Minibinder design notes: phosphoribosyltransferase family protein from Propionibacteriales

Target, phosphoribosyltransferase family protein (possibly one domain of it): MTPFRAWPDPRPPGLPPPTAAAPYAGELRSLILAHKEQARYALAKPLGQVLATAVRTALGDRRAGWLCPVPSAPATVRQRGHDPLRRITKAAVRSLRRQGIDARLADALRVVRRPDDQAGLSAERRTANLDGAFGPRSRWAETLMDQPLLLVDDVITTGSTLSEACRALDSRGIPVLGCAVLAATQRLSPSGS
Starting binder, 93 residues: SKAIEKADKVAQKAMKEVQKLVKKAEKEIKKKYGNKLDEDQVEEILKKEAKDYLKKLIKKAKSKEAKEILFALFQNYGDNDDTEEIEKYLDSQ

Here is the predicted structure of the unmutated complex.
């Protein structure tokens, strides 16, 4: 697989440079779905190896970096029975370390539970966008201050999720080098394949 | 493949037991603390329960392949230090 720069069009504001390992198609799409939806836990290793290729490309010549997965809410993890993205991210860390790259997991984001919305307007704003969906875990700010950090997700589509994740880290001064994802949707090259 | 399917069955059985353990722990947290703990504190307690159980299963497993499968499931919960600990253990086997 040859990783590529996967900028969405239009590009959401503040999105760090995204690198995808492959298009969201074929066997990769099937493996992502089987792992995520069909409890195929052993697929975490091969998916982690795929993600590691995107991470290496995003890191360039760097020999170390932090990987921060987009969080799932704890109640969702309990209800689903697993945290697929975090598992894939840890598998990527293991793969990278075996290749001599000092990769580490940073659980630096949480899903923010919004208090009751302002009267009259909050429900529709909440329904319409991801704004404020994530918050930083501020204990990570000092550790990550001068370190290369990549946001990680399984699939990039519009980039809105990764843009919001970056906003949350930026609110605590945590710099983000880029993003690494397993797959990007094909709308970037629908007929030019 | 047949090997991947067998590995998934081991992990799925372990995950069902983790879910039971997590539900029991969540009830005990509510009984002991009510609403005194925030969501992060509850999450850390529940992660610890899952980690401790999976570590025991990894040590009990009789083959390195079974240990690796359970380690893949452990990755759902473990931090960097947990991961290094288990990797060191697996390399010594």

Every structure and every effect on binding below is computed by a prediction model, not measured, and real binding may differ.

Round 1. The template, meaning the best design so far, is at first the starting binder. The swaps are Gln12Arg + Met15Asn, both on binder helix 1. Gln12 hydrogen-bonds to the backbone of the target's Ala39 and packs against its Tyr41; Met15 packs against Tyr41 and Gly81. The pair is predicted to bind better, and both swaps join the template. Arg12 now packs against Ala39 and Tyr41, while Asn15 packs on Gly81 and hydrogen-bonds to its backbone. A polar side chain probably suits that exposed backbone better than Met does, though the two swaps are not separated.

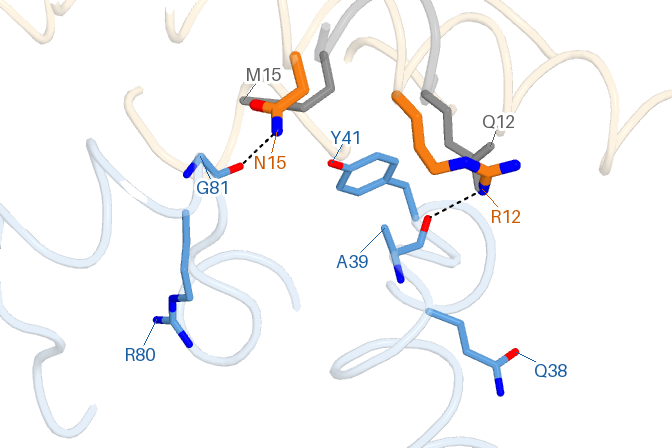
Gln12Arg and Met15Asn, old side chains in gray and new ones in orange, with the target's Gln38, Ala39, Tyr41, Arg80 and Gly81 in blue. In every panel, a dashed line is a polar contact in that particular model; the text goes by what most predictions agree on, which may be fewer bonds.

Round 2. Glu43Asp is a single swap on binder helix 2, where Glu43 forms a salt bridge with the target's Arg137. The variant is predicted to bind worse, so the template stays as it is. Asp43 keeps the negative charge but pairs with Arg78 instead, and it also touches Pro74. The shorter side chain may simply be less able to reach Arg137.

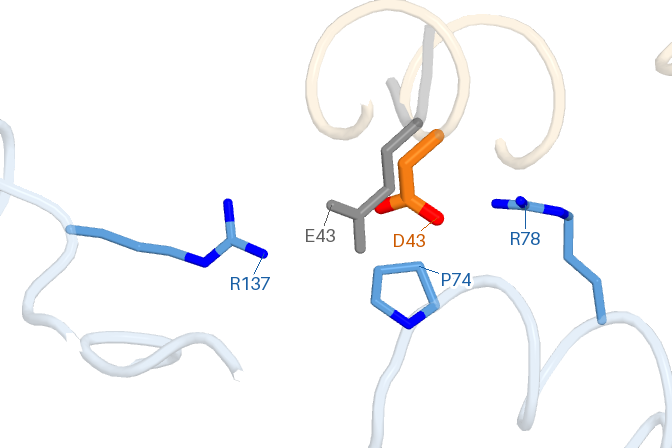
Glu43Asp, with the target's Pro74, Arg78 and Arg137.

Round 3. This round combines Asn15Gln + Glu43Pro + Leu73Phe. In the template, Asn15 bonds to the backbone of Gly81, Glu43 pairs with Arg137, and Leu73 on helix 3 packs against Tyr41. The trio is predicted to bind far worse and is dropped. The model finds no reliable placement for it, so there are no new contacts to read. Proline tends to disrupt helices, which makes Glu43Pro a plausible contributor, but the round cannot single it out.

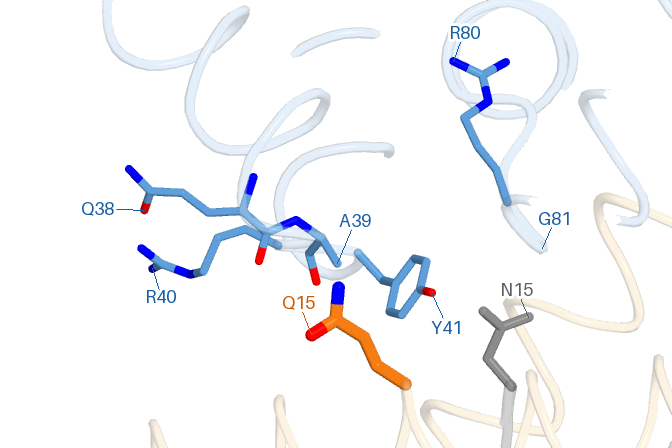
Asn15Gln, with the variant laid onto the earlier design's pose and the target's Gln38, Ala39, Arg40, Tyr41, Arg80 and Gly81.

Round 4. Ile4Met + Glu84Asp touches both ends of the binder. Ile4, on helix 1, only grazes the target's Ala42; Glu84, on helix 4, forms a salt bridge with Arg97. Predicted binding is about the same, and the template is kept. Met4 packs properly on Ala42, but the shorter Asp84 makes only slight contact with Arg97 and Arg104. Elsewhere Ile69 gains contact with Tyr41 and Glu43 loses its bridge to Arg137. Small gains and losses may cancel here, so neither bridge looks decisive.

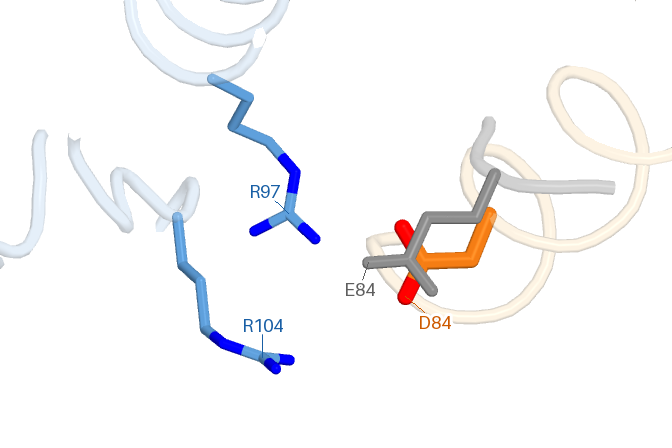
Glu84Asp, with the target's Arg97 and Arg104.

Round 5. The swaps are Asn15His + Glu26Phe + Glu43Asp. Asn15 bonds to the Gly81 backbone, Glu26 on helix 1 pairs with the target's Arg78, and Glu43 pairs with Arg137. Together they are predicted to bind far worse, and the template stands. No trustworthy pose comes out. Phe26 cannot offer Arg78 a negative charge, which may hurt, but blame cannot be divided among the three.

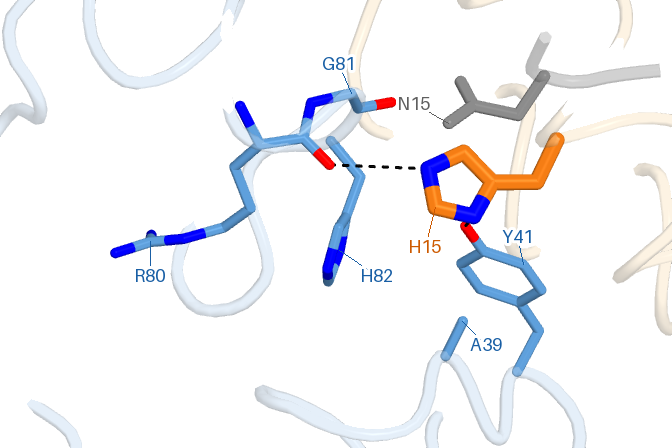
Asn15His, with the target's Ala39, Tyr41, Arg80, Gly81 and His82.

Round 6. Glu26Lys + Glu68Asn + Ala72Glu rearranges charge. Glu26 pairs with Arg78, Glu68 on helix 3 pairs with Arg94, and Ala72, also on helix 3, packs against Tyr41. The set is predicted to bind worse and is not carried forward. Glu72 does find a salt bridge with Arg94 and packs on Ala44, but Lys26 and Asn68 hold no steady contact, and the Glu43 bridge to Arg137 is gone. The likely reason is a net loss of acids facing the target's arginines.

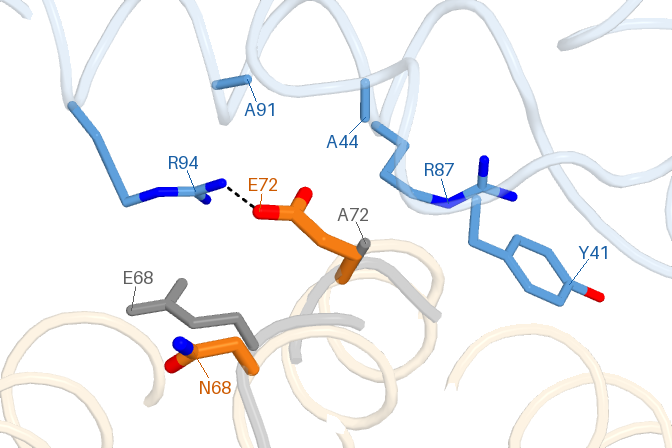
Ala72Glu and Glu68Asn, with the target's Tyr41, Ala44, Arg87, Ala91 and Arg94.

Round 7. Next come Arg12Thr + Asn15Asp + Asn80Asp. Arg12 packs on Ala39 and Tyr41, and Asn15 bonds to the Gly81 backbone. Asn80, at the start of helix 4, hydrogen-bonds to the target's Lys90 and to the backbone of Leu105, and packs on Arg104. The combination is predicted to bind far worse, leaving the template unchanged. The model cannot settle the binder on the target, and this round alone does not show which swap matters most.

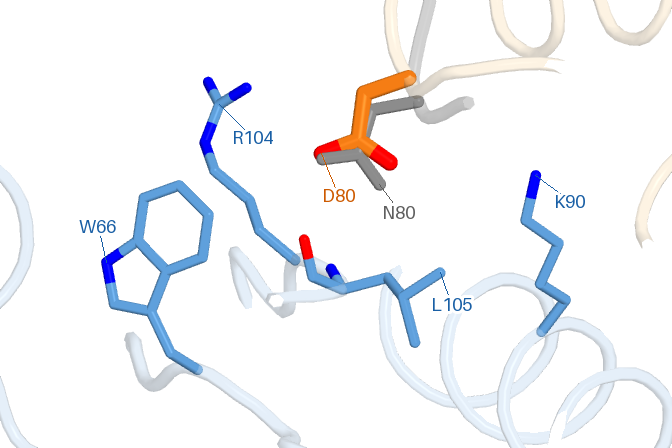
Asn80Asp, with the target's Trp66, Lys90, Arg104 and Leu105.

Round 8. Asn76Lys is made alone, near the end of helix 3. Asn76 is busy: its side chain hydrogen-bonds to Arg87 and to the backbone of Gly81 and Asp83, its own backbone bonds to Arg86, and it packs on His82 and Asp83. The variant is predicted to bind far worse, and Asn76 stays. Its pose is too uncertain to read. A positive side chain beside Arg86 and Arg87 probably meets repulsion.

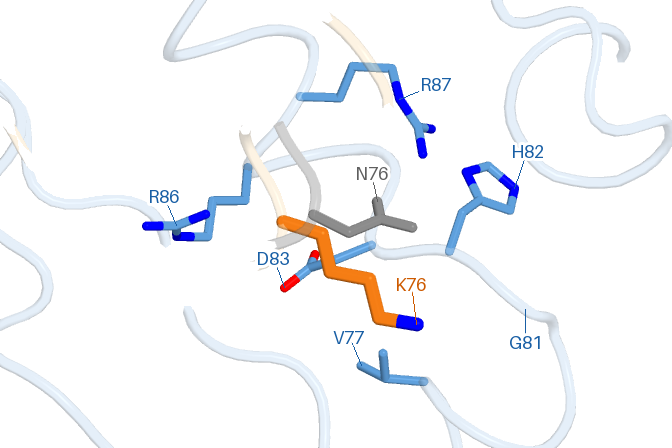
Asn76Lys, with the target's Val77, Gly81, His82, Asp83, Arg86 and Arg87.

Round 9. Glu26Gln + Asn76Tyr removes the charge that pairs with Arg78 and replaces the same well-bonded Asn76. Predicted binding is again far worse, so neither swap is kept, and the docked position is unreliable. Tyr is much bulkier than Asn and may not fit in so closely packed a spot, although Glu26Gln could also contribute.

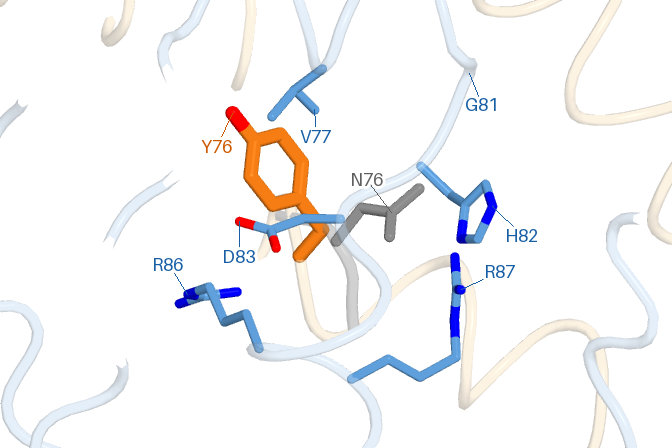
Asn76Tyr, with the target's Val77, Gly81, His82, Asp83, Arg86 and Arg87.

Round 10. Gln75Met stands alone, one position earlier on helix 3. Gln75 packs on the target's Arg87 and Lys90, and its backbone hydrogen-bonds to Arg86. The variant is predicted to bind far better, and Met75 enters the template. The backbone bond and both packing contacts remain, and Ala91 is added, even though Glu87 loses its salt bridge with Arg94. Met is more hydrophobic than Gln, which likely suits Ala91 and the carbon-rich stretches of Arg87 and Lys90.

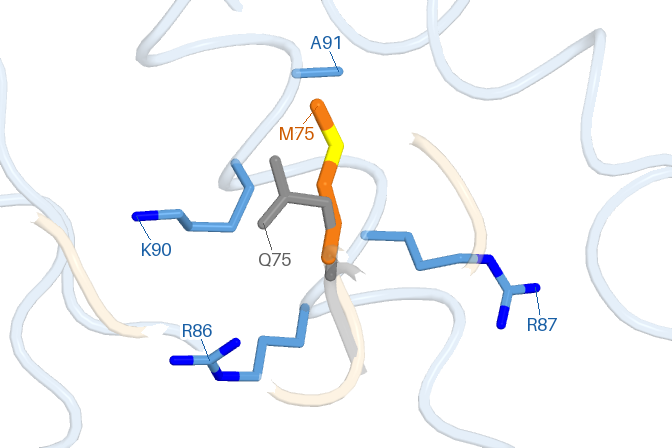
Gln75Met, with the target's Arg86, Arg87, Lys90 and Ala91.

Round 11. The swaps are Arg12Ile + Phe71Glu + Tyr77His. Arg12 packs on Ala39 and Tyr41, Phe71 on helix 3 packs on Arg94, and Tyr77 lies only lightly against Gly81 and Arg86. This version is predicted to bind far worse and is set aside, with no dependable pose. An acid near Arg94 looks favorable on charge alone, so the known contacts do not explain the size of the drop.

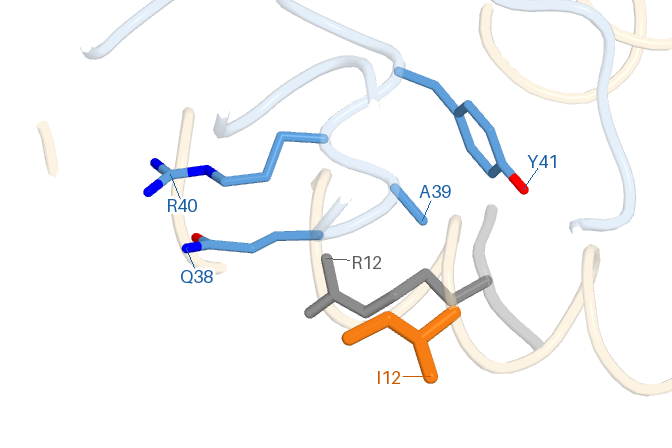
Arg12Ile, with the target's Gln38, Ala39, Arg40 and Tyr41.

Round 12. Asn80Asp returns, this time by itself. Asn80 still bonds to Lys90 and to the Leu105 backbone and packs on Arg104. The lone swap is predicted to bind far worse, and Asn80 is retained. The model loses its confident placement. Asp is nearly the same size, and its charge should suit Lys90 and Arg104, so the contacts give no clear reason; the neutral amide itself may matter.

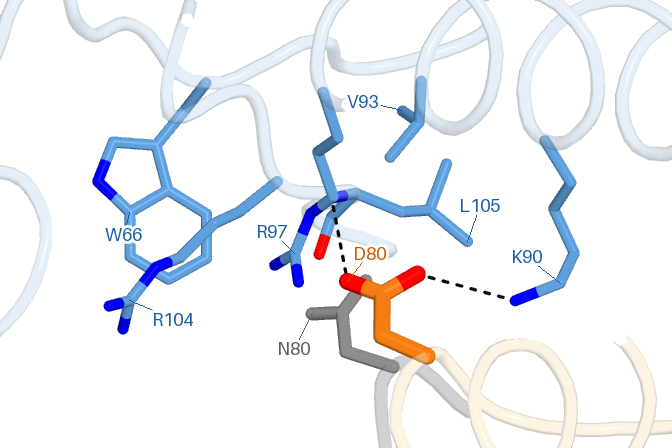
Asn80Asp, with the target's Trp66, Lys90, Val93, Arg97, Arg104 and Leu105.

Round 13. Leu73Gln + Asn76Asp + Asp91Trp spans helices 3 and 4. Leu73 packs on Tyr41, Asn76 bonds to Arg87 and through its backbone to Arg86, and Asp91 pairs with the target's Arg98. The trio is predicted to bind better, and all three swaps enter the template. Gln73 still packs on Tyr41. Asp76 forms a salt bridge with Arg87, bonds to the Asp83 backbone and keeps its own backbone bond to Arg86. Trp91 has no steady contact, but Glu87 now pairs with Arg94 and Arg98, while Glu84 loses Arg97. The new charge pairing at Asp76 is a likely help, though not an isolated one.

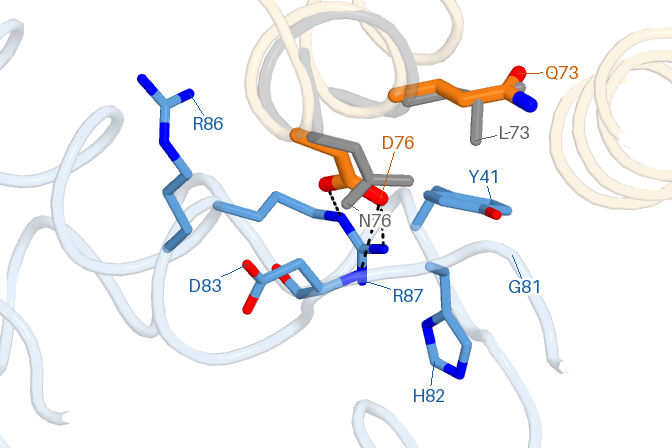
Asn76Asp and Leu73Gln, with the target's Tyr41, Gly81, His82, Asp83, Arg86 and Arg87.

Round 14. Phe71Tyr + Asp76Gln alters two helix 3 positions: Phe71, packed on Arg94, and Asp76, paired with Arg87. The pair is predicted to bind far worse, so the template keeps Phe71 and Asp76. No firm pose emerges. Gln is neutral and cannot form the salt bridge with Arg87, a probable part of the loss, but Phe71Tyr is not ruled out.

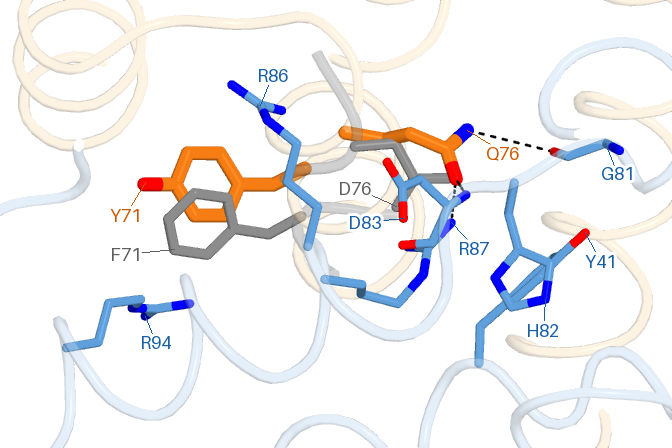
Asp76Gln and Phe71Tyr, with the target's Tyr41, Gly81, His82, Asp83, Arg86, Arg87 and Arg94.

Round 15. In Gln19Tyr + Glu43Asn + Asn80Gln, Gln19 on helix 1 packs on Gly81, Glu43 pairs with Arg137, and Asn80 bonds to Lys90 and the Leu105 backbone. Predicted binding is far worse, and nothing is carried over. Tyr19 only skims Arg78, Asn43 sits on Pro74 without a charge for Arg137, and Gln80 lies loosely near Trp66, Arg104 and Leu105. New backbone bonds from Ala72 to Arg87 and from Gly78 to Lys90 do not compensate. The longer Gln80 may fit less well than Asn80.

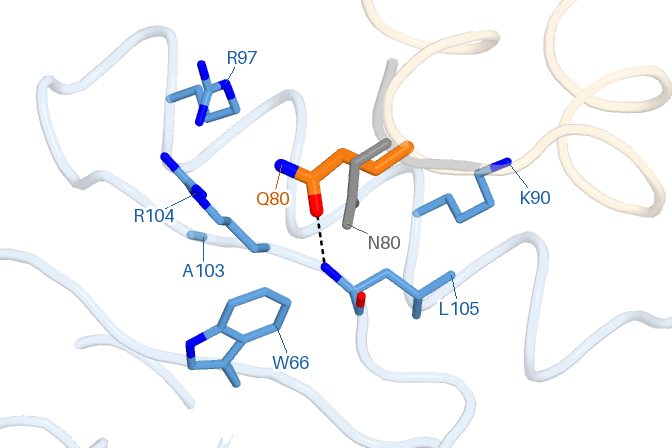
Asn80Gln, with the target's Trp66, Lys90, Arg97, Ala103, Arg104 and Leu105.

Round 16. Asp40Tyr is a lone swap on helix 2, where Asp40 has only slight contact with Arg137. It is predicted to bind far worse, and Asp40 stays. Yet Tyr40 gains plenty: it packs on Pro74 and Arg110 and hydrogen-bonds to the Val111 backbone, while Asp38 pairs with Arg110. The cost appears on helix 1, where Asp8 loses packing on Ala42, Arg12 on Tyr41 and Gln19 on Gly81. Bulky Tyr40 may favor a different seating of the binder.

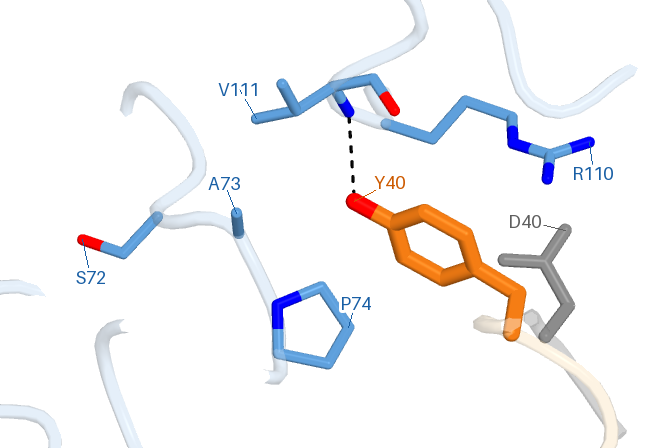
Asp40Tyr, with the old binder laid onto the new pose and the target's Ser72, Ala73, Pro74, Arg110 and Val111.

Round 17. Ile69Met + Phe71His + Glu87Tyr acts on helices 3 and 4. Ile69 packs on Ala42, Phe71 packs on Arg94, and Glu87 pairs with Arg94 and Arg98. The set is predicted to bind far worse and is rejected, with no pose firm enough to interpret. Losing the negative charge of Glu87 between two arginines is a reasonable suspect, not a proven one.

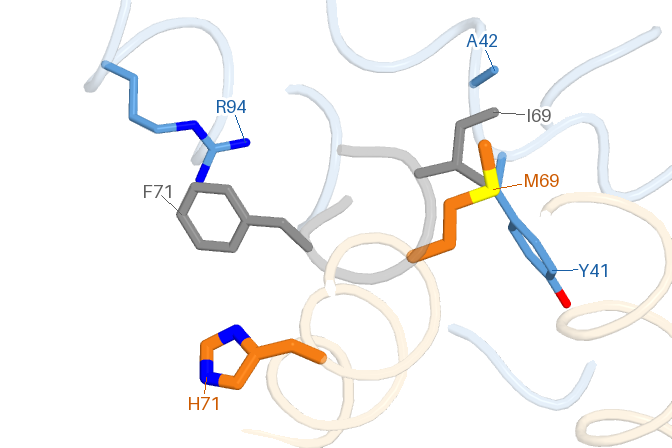
Ile69Met and Phe71His, with the target's Tyr41, Ala42 and Arg94.

The best design is therefore the template from round 13, which carries Gln12Arg, Met15Asn, Leu73Gln, Gln75Met, Asn76Asp and Asp91Trp. It is predicted to bind far better than the starting binder.

Final binder: SKAIEKADKVARKANKEVQKLVKKAEKEIKKKYGNKLDEDQVEEILKKEAKDYLKKLIKKAKSKEAKEILFAQFMDYGDNDDTEEIEKYLWSQ

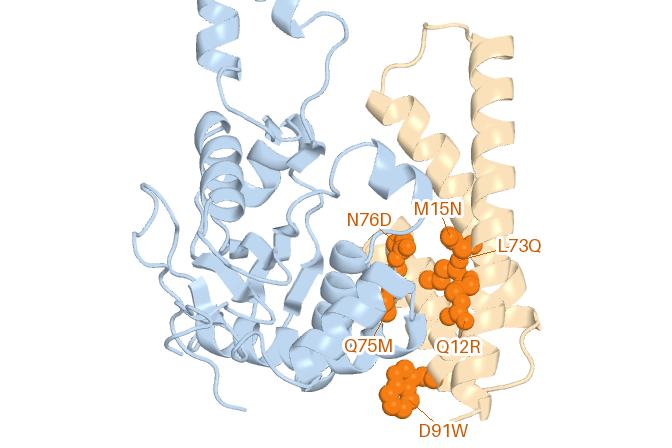
The whole final complex, with the target in pale blue, the binder in pale orange and the side chains that differ from the start as orange spheres.

What this target wants from a binder. The target's face is rich in arginine and lysine, and the predictions favor meeting it with a few well-placed acids and close packing between them. The clearest lesson is at position 75, where Met alone brings a large predicted gain by packing on Arg87, Lys90 and Ala91. Position 76 favors a compact polar residue: Asn works, Asp arrives with a gain in a combined round, and Lys alone is strongly disfavored. Position 80 favors Asn, since even the close relative Asp fails alone.

Other advice is softer. Glu43 is preferred to Asp, but its bridge to Arg137 can vanish without a predicted penalty. Phe71 beside Arg94, Glu87 beside Arg94 and Arg98, and Asn15 near Gly81 are best kept, because every later replacement there falls in a losing combination. Tyr41 accepts either Leu73 or Gln73. Asp8, which pairs with Arg40 and bonds to the backbone of Tyr41 and Ala42, is never varied, so its importance is untested. The predictions advise against adding positive charge near Arg86 and Arg87, and against a bulky Tyr at position 40, where new contacts come at the expense of helix 1.